Student: The site I am looking at has a histidine on a helix, with several acidic side chains nearby. It belongs to a Streptomyces REase AHJR-like domain-containing protein, and the binder is a nanobody, numbered sequentially along its chain.

Target: MAWQNAMMSALRERAERLPPGWKMYTGVVGGEHLPEGFASGIREEFDAVAVGPDGGIIFEVVQQKSANSQAKIARIERIRKRLHRLSGWGVEVIVVPQASRLAQGGEIENRLQAVSELVESGESSGNREFLRAAFVLAFSVLEWTLARHFKDVPEGRPLNVRQMAEKMVSEGILSEDVYREIRELQAVRSEIVHGLSVTATIDGDTVRHIMQVAETVNAELSRVQT

Starting nanobody: QVQLVESGGGLVQAGGSLKVSCAASGRISSGSVLAWFRQAPGKEREFVSGITGSGKTEYADSVKGRFTISRDNTKNTVSLQMDSLKPEDTAVYYCAALQPWRRGRNEPEAYAYWGQGTQVTVSS

Predicted structure:
Amino acid sequence: MAWQNAMMSALRERAERLPPGWKMYTGVVGGEHLPEGFASGIREEFDAVAVGPDGGIIFEVVQQKSANSQAKIARIERIRKRLHRLSGWGVEVIVVPQASRLAQGGEIENRLQAVSELVESGESSGNREFLRAAFVLAFSVLEWTLARHFKDVPEGRPLNVRQMAEKMVSEGILSEDVYREIRELQAVRSEIVHGLSVTATIDGDTVRHIMQVAETVNAELSRVQT
Amino acid sequence: QVQLVESGGGLVQAGGSLKVSCAASGRISSGSVLAWFRQAPGKEREFVSGITGSGKTEYADSVKGRFTISRDNTKNTVSLQMDSLKPEDTAVYYCAALQPWRRGRNEPEAYAYWGQGTQVTVSS
Repeated sequence: MAWQNAMMSALRERAERLPPGWKMYTGVVGGEHLPEGFASGIREEFDAVAVGPDGGIIFEVVQQKSANSQAKIARIERIRKRLHRLSGWGVEVIVVPQASRLAQGGEIENRLQAVSELVESGESSGNREFLRAAFVLAFSVLEWTLARHFKDVPEGRPLNVRQMAEKMVSEGILSEDVYREIRELQAVRSEIVHGLSVTATIDGDTVRHIMQVAETVNAELSRVQT
Repeated sequence: QVQLVESGGGLVQAGGSLKVSCAASGRISSGSVLAWFRQAPGKEREFVSGITGSGKTEYADSVKGRFTISRDNTKNTVSLQMDSLKPEDTAVYYCAALQPWRRGRNEPEAYAYWGQGTQVTVSS
């Protein structure tokens, strides 16, 4: 009960950041909403699938303590491998922190703590997929932080990360150096999500760097909002 | 805006020791690779030593066993303890930082942030 509520809340929040023309479907079974090249013979259930004009994203929501499960790691690897040839399709892991931790700190602090714990788990296990999931989670915290500045976007079209960062530079909120780093990290995230070859180093140092970028953005936004 | 500031250079006799230090600004994250390069007159800048945010170290063959790199992530500083110094170690020593996802940790061309350098002179 509490887990399903936490999972649905995370999916709802993620859906709010989908581009125009995308739809999210939850509790996907029997290959529903998946492309035929992927769906053939599929028996697995997915927590959600978002489908758009040019592709889609399979979402797998995991509890923080369950993120180290060998079964979940193998599942994510199978999904990524099957998506390799499907242009515009990817898989994104959403890690949900424990509910008791969400009640104890600020929202960004709770999100960053979840990232830190996943990094520690990835480093201790030596499993590259956990570090990739930690990267994507850290980047989603950065996206969430940026998006807080643009809640009242005109025309109702949500901005992507590049557009948000560009506008924040033009407003003097972010430096050019931080903008360029966000662009590089966005490209790496795209490679991971879409199952492409990743040439960048994805280790704990990289994930901790993204966390510090998110903290920098949050601090800059707090200064200008007062 | 100054991102990296070296200190601790000077003149020392062969066989002696010297410690150089570098303070990194808050824009250089604790996850960044911090490295020392050096450049002698008329030569190209060369890698000396590097350390990752997690503490993994690397040394050029010419300095292994004599130099020790260390890092304090609380102060965001990197230091190079140089022992058994030789006249060949005479150079301007530069602190540099590299984003942790980038490759080329031995390549000066890969580094985005550089200090002004500090002179180390080893006399015979």

How should I read the results?

Tutor: Every structure and every effect on binding here is a computer prediction, not a measurement. The histidine is the target's His209. Each round alters the working design, meaning the best so far, and is compared with it.

Student: We begin with G53N in the nanobody's CDR2, where the backbone of Gly53 hydrogen-bonds to the target's Asp205. What happens?

Tutor: Predicted affinity decreases sharply, and no reliable binding arrangement emerges. Glycine may allow a close approach or backbone shape that asparagine cannot. Gly53 stays.

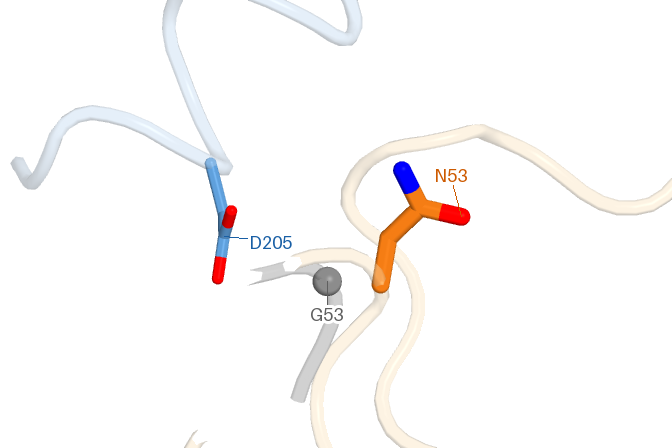
G53N beside the target's Asp205, with the old side chain gray, the new one orange and target residues blue. In every panel, a dashed line is a polar contact in that particular model; only those that persist from model to model count as bonds in the text.

Student: Next come S32N in CDR1, with R102L and R105T in CDR3. Ser32 grazes the target's His209, Arg102 forms a salt bridge with its Glu184, and Arg105 brushes its Thr201 and Asp203.

Tutor: Predicted binding is much weaker, with no dependable placement, so the set is dropped. Removing two positive charges beside an acidic surface is a plausible cause, though no substitution is tested alone.

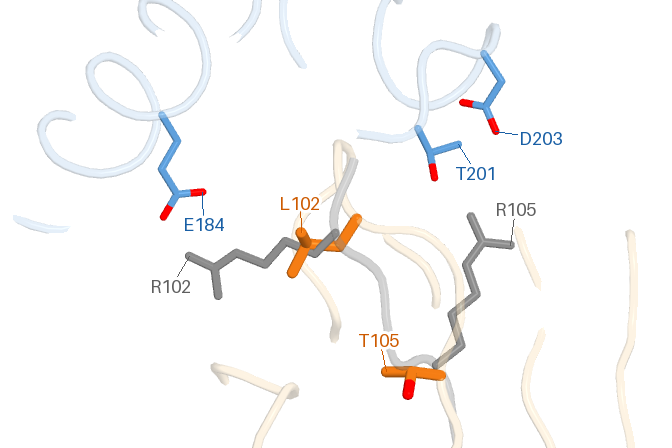
R102L and R105T, overlaid on the earlier pose, with the target's Glu184, Thr201 and Asp203.

Student: What about S29N, P100Y and W101R? Ser29 in CDR1 touches the target's His209 and Gln212. In CDR3, Pro100 rests against target residues Asp205, Thr206 and His209, while Trp101 contacts Glu181, Glu184, Leu185, Thr201, Thr206 and His209.

Tutor: The modelled interface deteriorates badly, and the nanobody's position becomes uncertain. Replacing two neighboring rings probably disrupts a close fit, but the blame cannot be divided. None is kept.

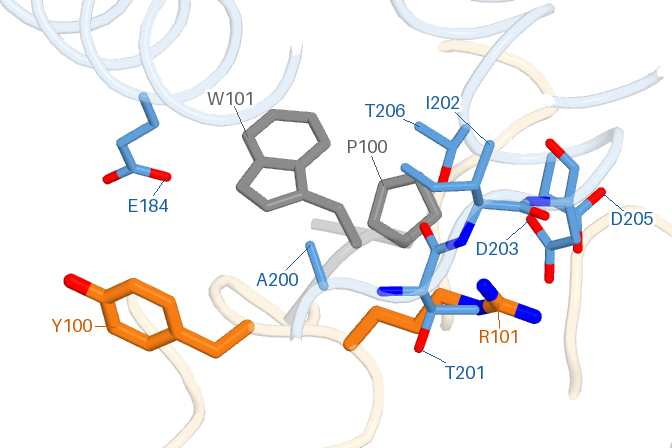
W101R and P100Y, overlaid on the earlier pose, near target residues including Glu184, Thr201, Asp205 and Thr206.

Student: Then G31S, in CDR1. Gly31 has only a glancing contact with the target's Asp205.

Tutor: Predicted affinity increases, and Ser31 enters the working design. It lies against the target's Asp205 and His209 and hydrogen-bonds to His209 and Gln212. The nanobody's Ser29 and Ser54 each gain a hydrogen bond too. A small hydroxyl group seems well suited to this polar spot.

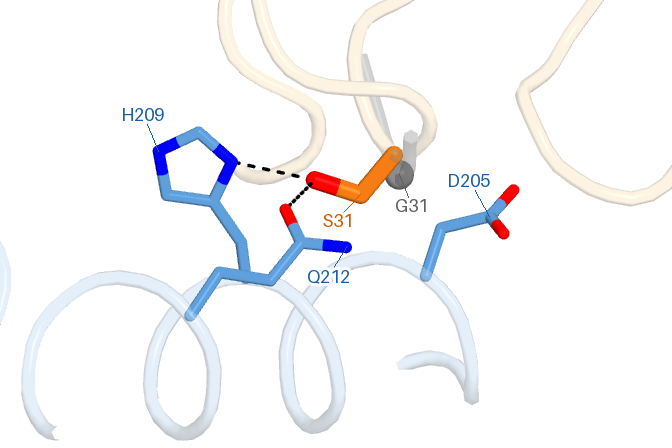
G31S with the target's Asp205, His209 and Gln212.

Student: And S31L, replacing the serine that bonds to the target's His209 and Gln212?

Tutor: That is predicted to diminish binding greatly. Leucine touches the target's Asp205, Arg208, His209 and Gln212 but hydrogen-bonds to none, and the nanobody's Ser54 loses a bond to Asp205. A greasy, branched group is probably a poor match for these polar neighbors. Ser31 remains.

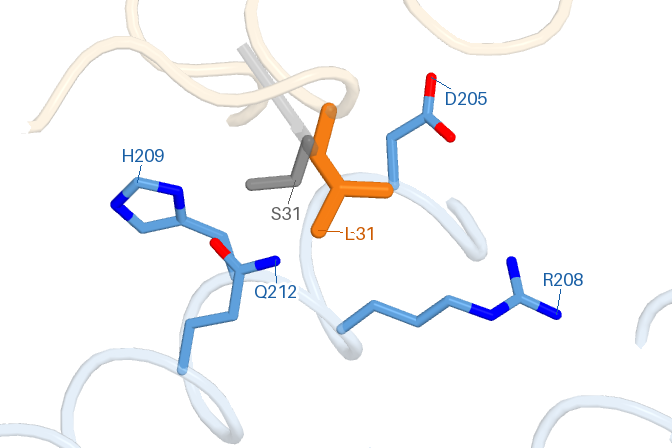
S31L among the target's Asp205, Arg208, His209 and Gln212.

Student: Now S32F, S54A and Q99L, one in each CDR. Ser32 and Gln99 lightly touch the target's His209 and Glu181, respectively. Ser54 bonds to its Asp205 through both backbone and side chain.

Tutor: The modelled interface improves, and all three are carried forward. Phe32 settles against His209, Leu99 against Glu181, and Ala54 keeps the backbone bond. Fuller packing may outweigh the lost hydrogen bonds, which include Ser29's to His209, but the credit belongs to the group.

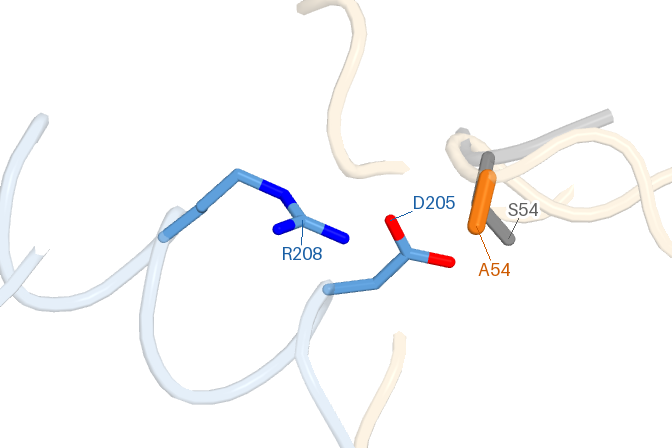
S54A with the target's Asp205 and Arg208.

Student: How does P100S fare? The proline sits against the target's Asp205, Thr206 and His209.

Tutor: It is predicted to weaken binding severely, leaving no trustworthy pose. Proline offers a compact nonpolar ring and restrains the backbone, so serine may cost both packing and loop shape. Pro100 is retained.

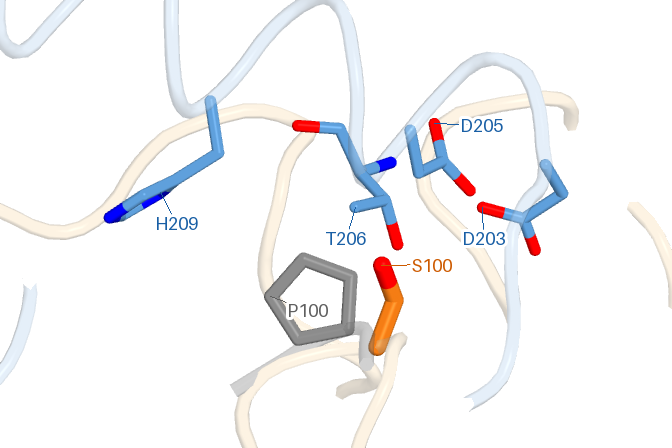
P100S, overlaid on the earlier pose, with the target's Asp203, Asp205, Thr206 and His209.

Student: Consider S31N, A54S and L99P. On the target, Ser31 bonds to His209 and Gln212, Ala54's backbone bonds to Asp205, and Leu99 leans on Glu181.

Tutor: Predicted binding is about the same, so the working design stands. Asn31 lies against the target's Asp205 and Arg208, Ser54 keeps the backbone bond, and Pro99 has no lasting contact. New contacts may compensate, including the nanobody's Ser29 bonding to His209 again. Position 31 can evidently take another small polar residue, at least in this combination.

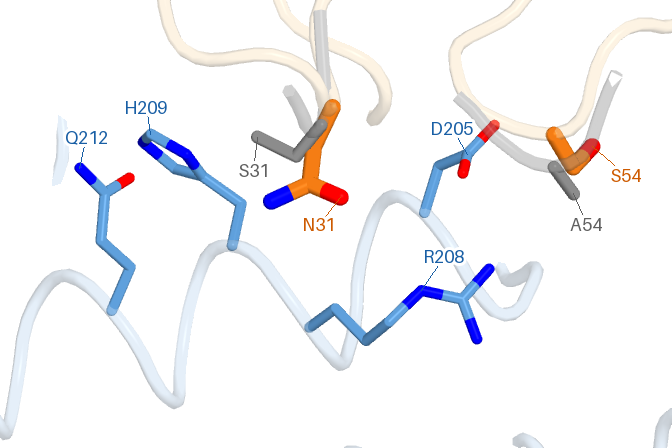
S31N and A54S with the target's Asp205, Arg208, His209 and Gln212.

Student: What if S31G, F32S and L99Q restore those starting residues? Ser31 currently engages the target's His209 and Gln212, Phe32 its His209, and Leu99 its Glu181.

Tutor: Predicted affinity decreases steeply, with no convincing arrangement, and the reversal is discarded. This variant differs from the start only by Ala54, which suggests that the earlier gains depend on the other positions, taken together.

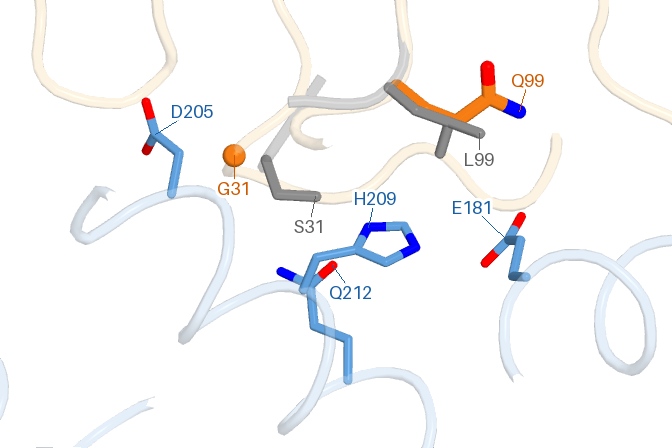
S31G and L99Q, overlaid on the earlier pose, with the target's Glu181, Asp205, His209 and Gln212.

Student: Here is W101R alone. Trp101 lies against the target's Glu181, Glu184, Leu185, Thr206 and His209, hydrogen-bonds to Glu184, and pairs backbones with Thr201.

Tutor: Predicted binding is far weaker, and the complex cannot be modelled with confidence. Arginine might look attractive near two glutamates, but its charge apparently cannot replace a broad, flat ring that both packs and donates a hydrogen bond. Trp101 stays.

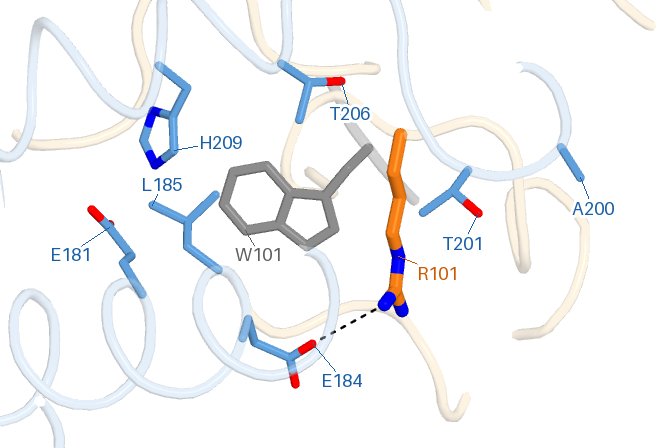
W101R amid target residues including Glu181, Glu184, Leu185, Thr206 and His209.

Student: The next round combines S31Y, W101N and R102Y. These replace the serine bonded to the target's His209 and Gln212, that same tryptophan, and the arginine paired with its Glu184.

Tutor: The modelled interface deteriorates markedly, and the nanobody shifts. On the target, Tyr31 meets Asp205 and Arg208, Asn101 touches only Val188, and Tyr102 packs and pairs backbones with Thr201. These contacts seem a poor exchange for the tryptophan's fit and the salt bridge. The set is rejected.

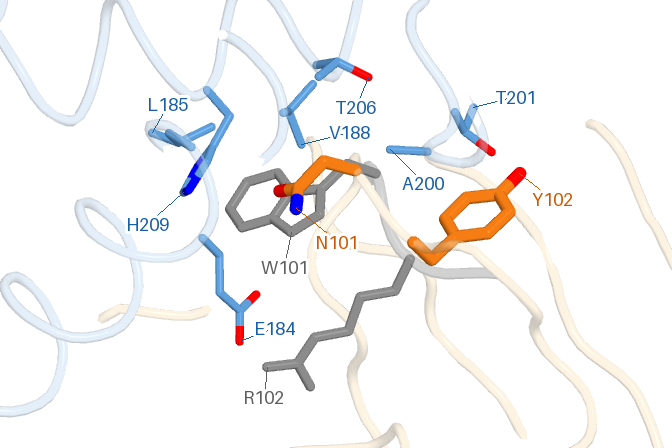
W101N and R102Y near target residues including Glu184, Val188 and Thr201.

Student: And A54H, L99I and P100L? Ala54's backbone bonds to the target's Asp205, Leu99 touches its Glu181, and Pro100 meets its Asp205, Thr206 and His209.

Tutor: Together they are predicted to diminish binding substantially, and none is adopted. The pose moves, placing Ile99 against the target's Arg180, Glu181 and Glu184, and Leu100 against its Val188 and Ala200. His54 still reaches Asp205, but the nanobody's Ser29 and Ser31 lose their bonds to Gln212. Losing the proline may again be responsible, though it is not isolated here.

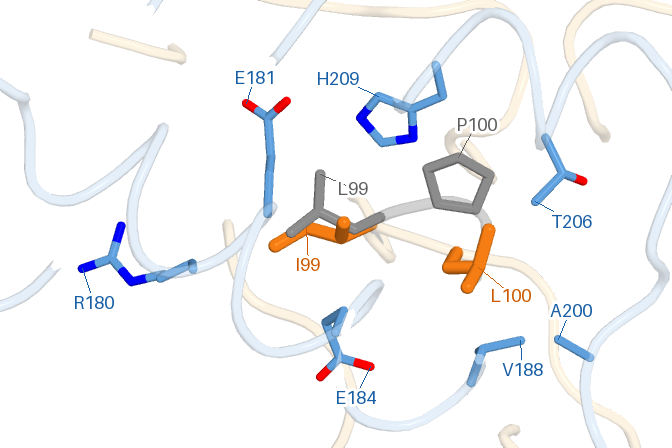
P100L and L99I, with the old binder overlaid on the new pose, near target residues including Glu181, Glu184, Val188 and Ala200.

Student: What does S30A do? In the working design, this CDR1 serine just skims the target's Gln212.

Tutor: Predicted affinity is essentially unchanged. Ala30 makes no persistent contact, so the hydroxyl probably contributes little. With nothing gained, Ser30 remains.

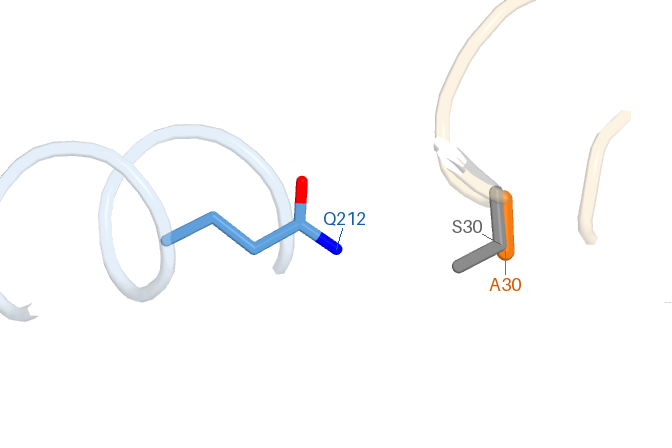
S30A beside the target's Gln212.

Student: Now R27G, L99M and R103T. Arg27 in CDR1 touches the target's Asp177 and forms a salt bridge with its Glu181. Leu99 also meets Glu181, and Arg103 in CDR3 packs against the target's Thr199 and bonds to its backbone.

Tutor: This is predicted to weaken binding greatly, and no credible pose results, so it is set aside. Losing Arg27's charge pairing is a reasonable suspect, although the other substitutions could contribute.

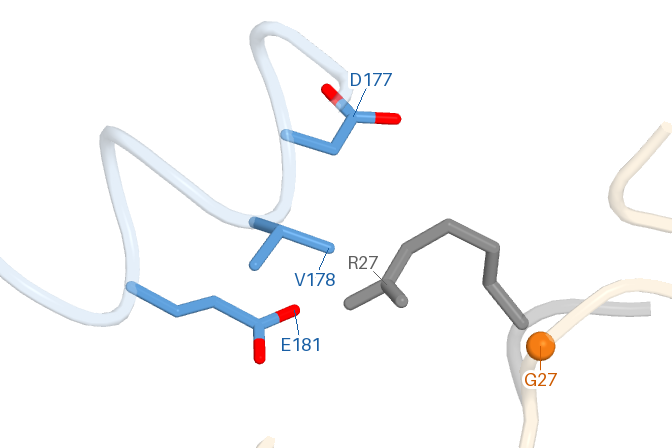
R27G, overlaid on the earlier pose, with the target's Asp177, Val178 and Glu181.

Student: Then I28T, L34M and R103G. Neither Ile28 nor Leu34, both in CDR1, has a steady partner on the target, while Arg103 holds its Thr199.

Tutor: The combination is predicted to boost binding and becomes the working design. Thr28's backbone bonds to the target's Gln212, while Met34 and Gly103 make no regular contact. The nanobody's Ser29 regains its bond to His209, and its Ser31 packs against Asp205. CDR1 may be seated better, but the contacts do not reveal which substitution causes that.

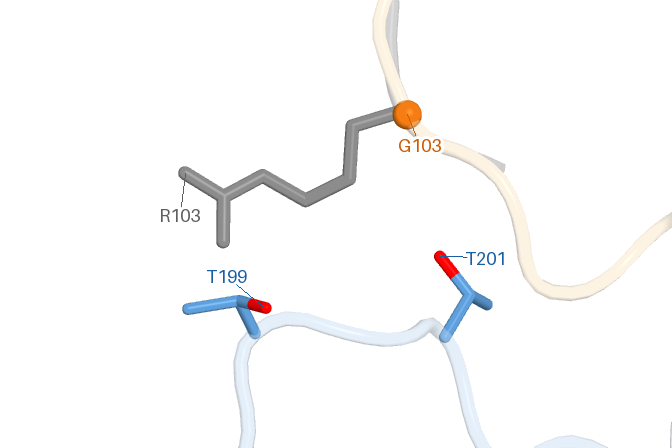
R103G with the target's Thr199 and Thr201.

Student: What about S29I, given that Ser29 hydrogen-bonds to the target's His209 and Gln212?

Tutor: Predicted binding hardly moves, and Ser29 is kept. Ile29 has no stable contact, but the nanobody's Arg27 picks up a hydrogen bond to His209, which may offset the loss.

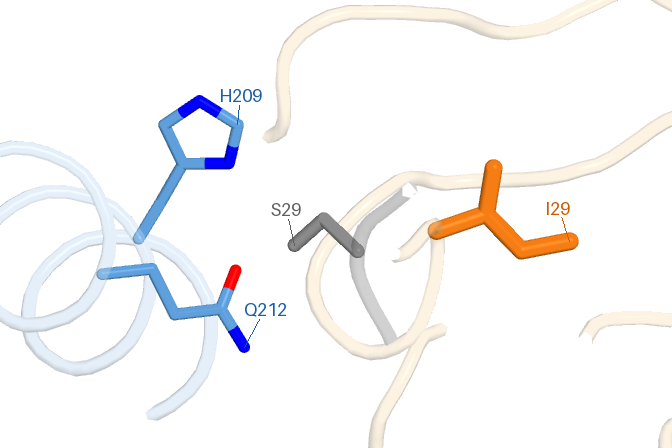
S29I with the target's His209 and Gln212.

Student: Which design is best overall?

Tutor: The one carrying I28T, G31S, S32F, L34M, S54A, Q99L and R103G. Its predicted binding is far stronger than the starting nanobody's, and its interface is modelled with confidence.

Final nanobody: QVQLVESGGGLVQAGGSLKVSCAASGRTSSSFVMAWFRQAPGKEREFVSGITGAGKTEYADSVKGRFTISRDNTKNTVSLQMDSLKPEDTAVYYCAALLPWRGGRNEPEAYAYWGQGTQVTVSS

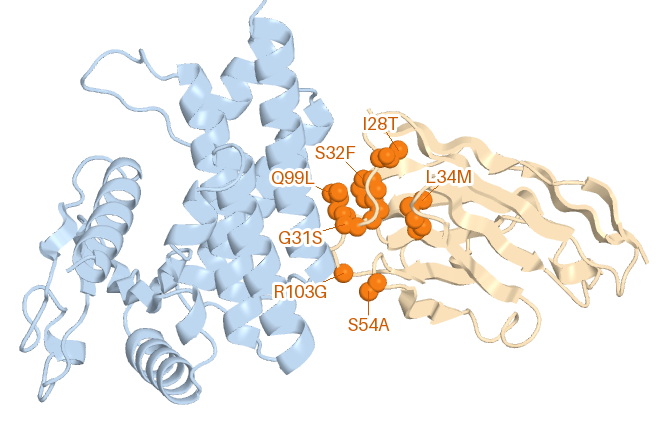
The whole final complex, with the target pale blue, the binder pale orange and side chains that differ from the start as orange spheres.

Student: So what does this target want from a binder?

Tutor: The predictions favor a compact proline at binder position 100 and a broad tryptophan at 101, both against the target's Thr206 and His209. They favor glycine at 53, whose backbone bonds to the target's Asp205, and a small polar residue at 31, with serine best supported.

Phe32 against the target's His209 and Leu99 against its Glu181 add packing, though their support comes from combined substitutions. The same caution applies to the arginines: binder Arg27 pairs with the target's Asp177 and Glu181, and binder Arg102 with its Glu184. The nanobody's Tyr113, never varied, also bonds to Asp177 and Glu181. Positions 29, 30, 54 and 103 appear more forgiving.

The predictions argue against enlarging Gly53, putting a bulky nonpolar group at 31, replacing Pro100, or trading Trp101's ring for a positive charge, however acidic its surroundings look.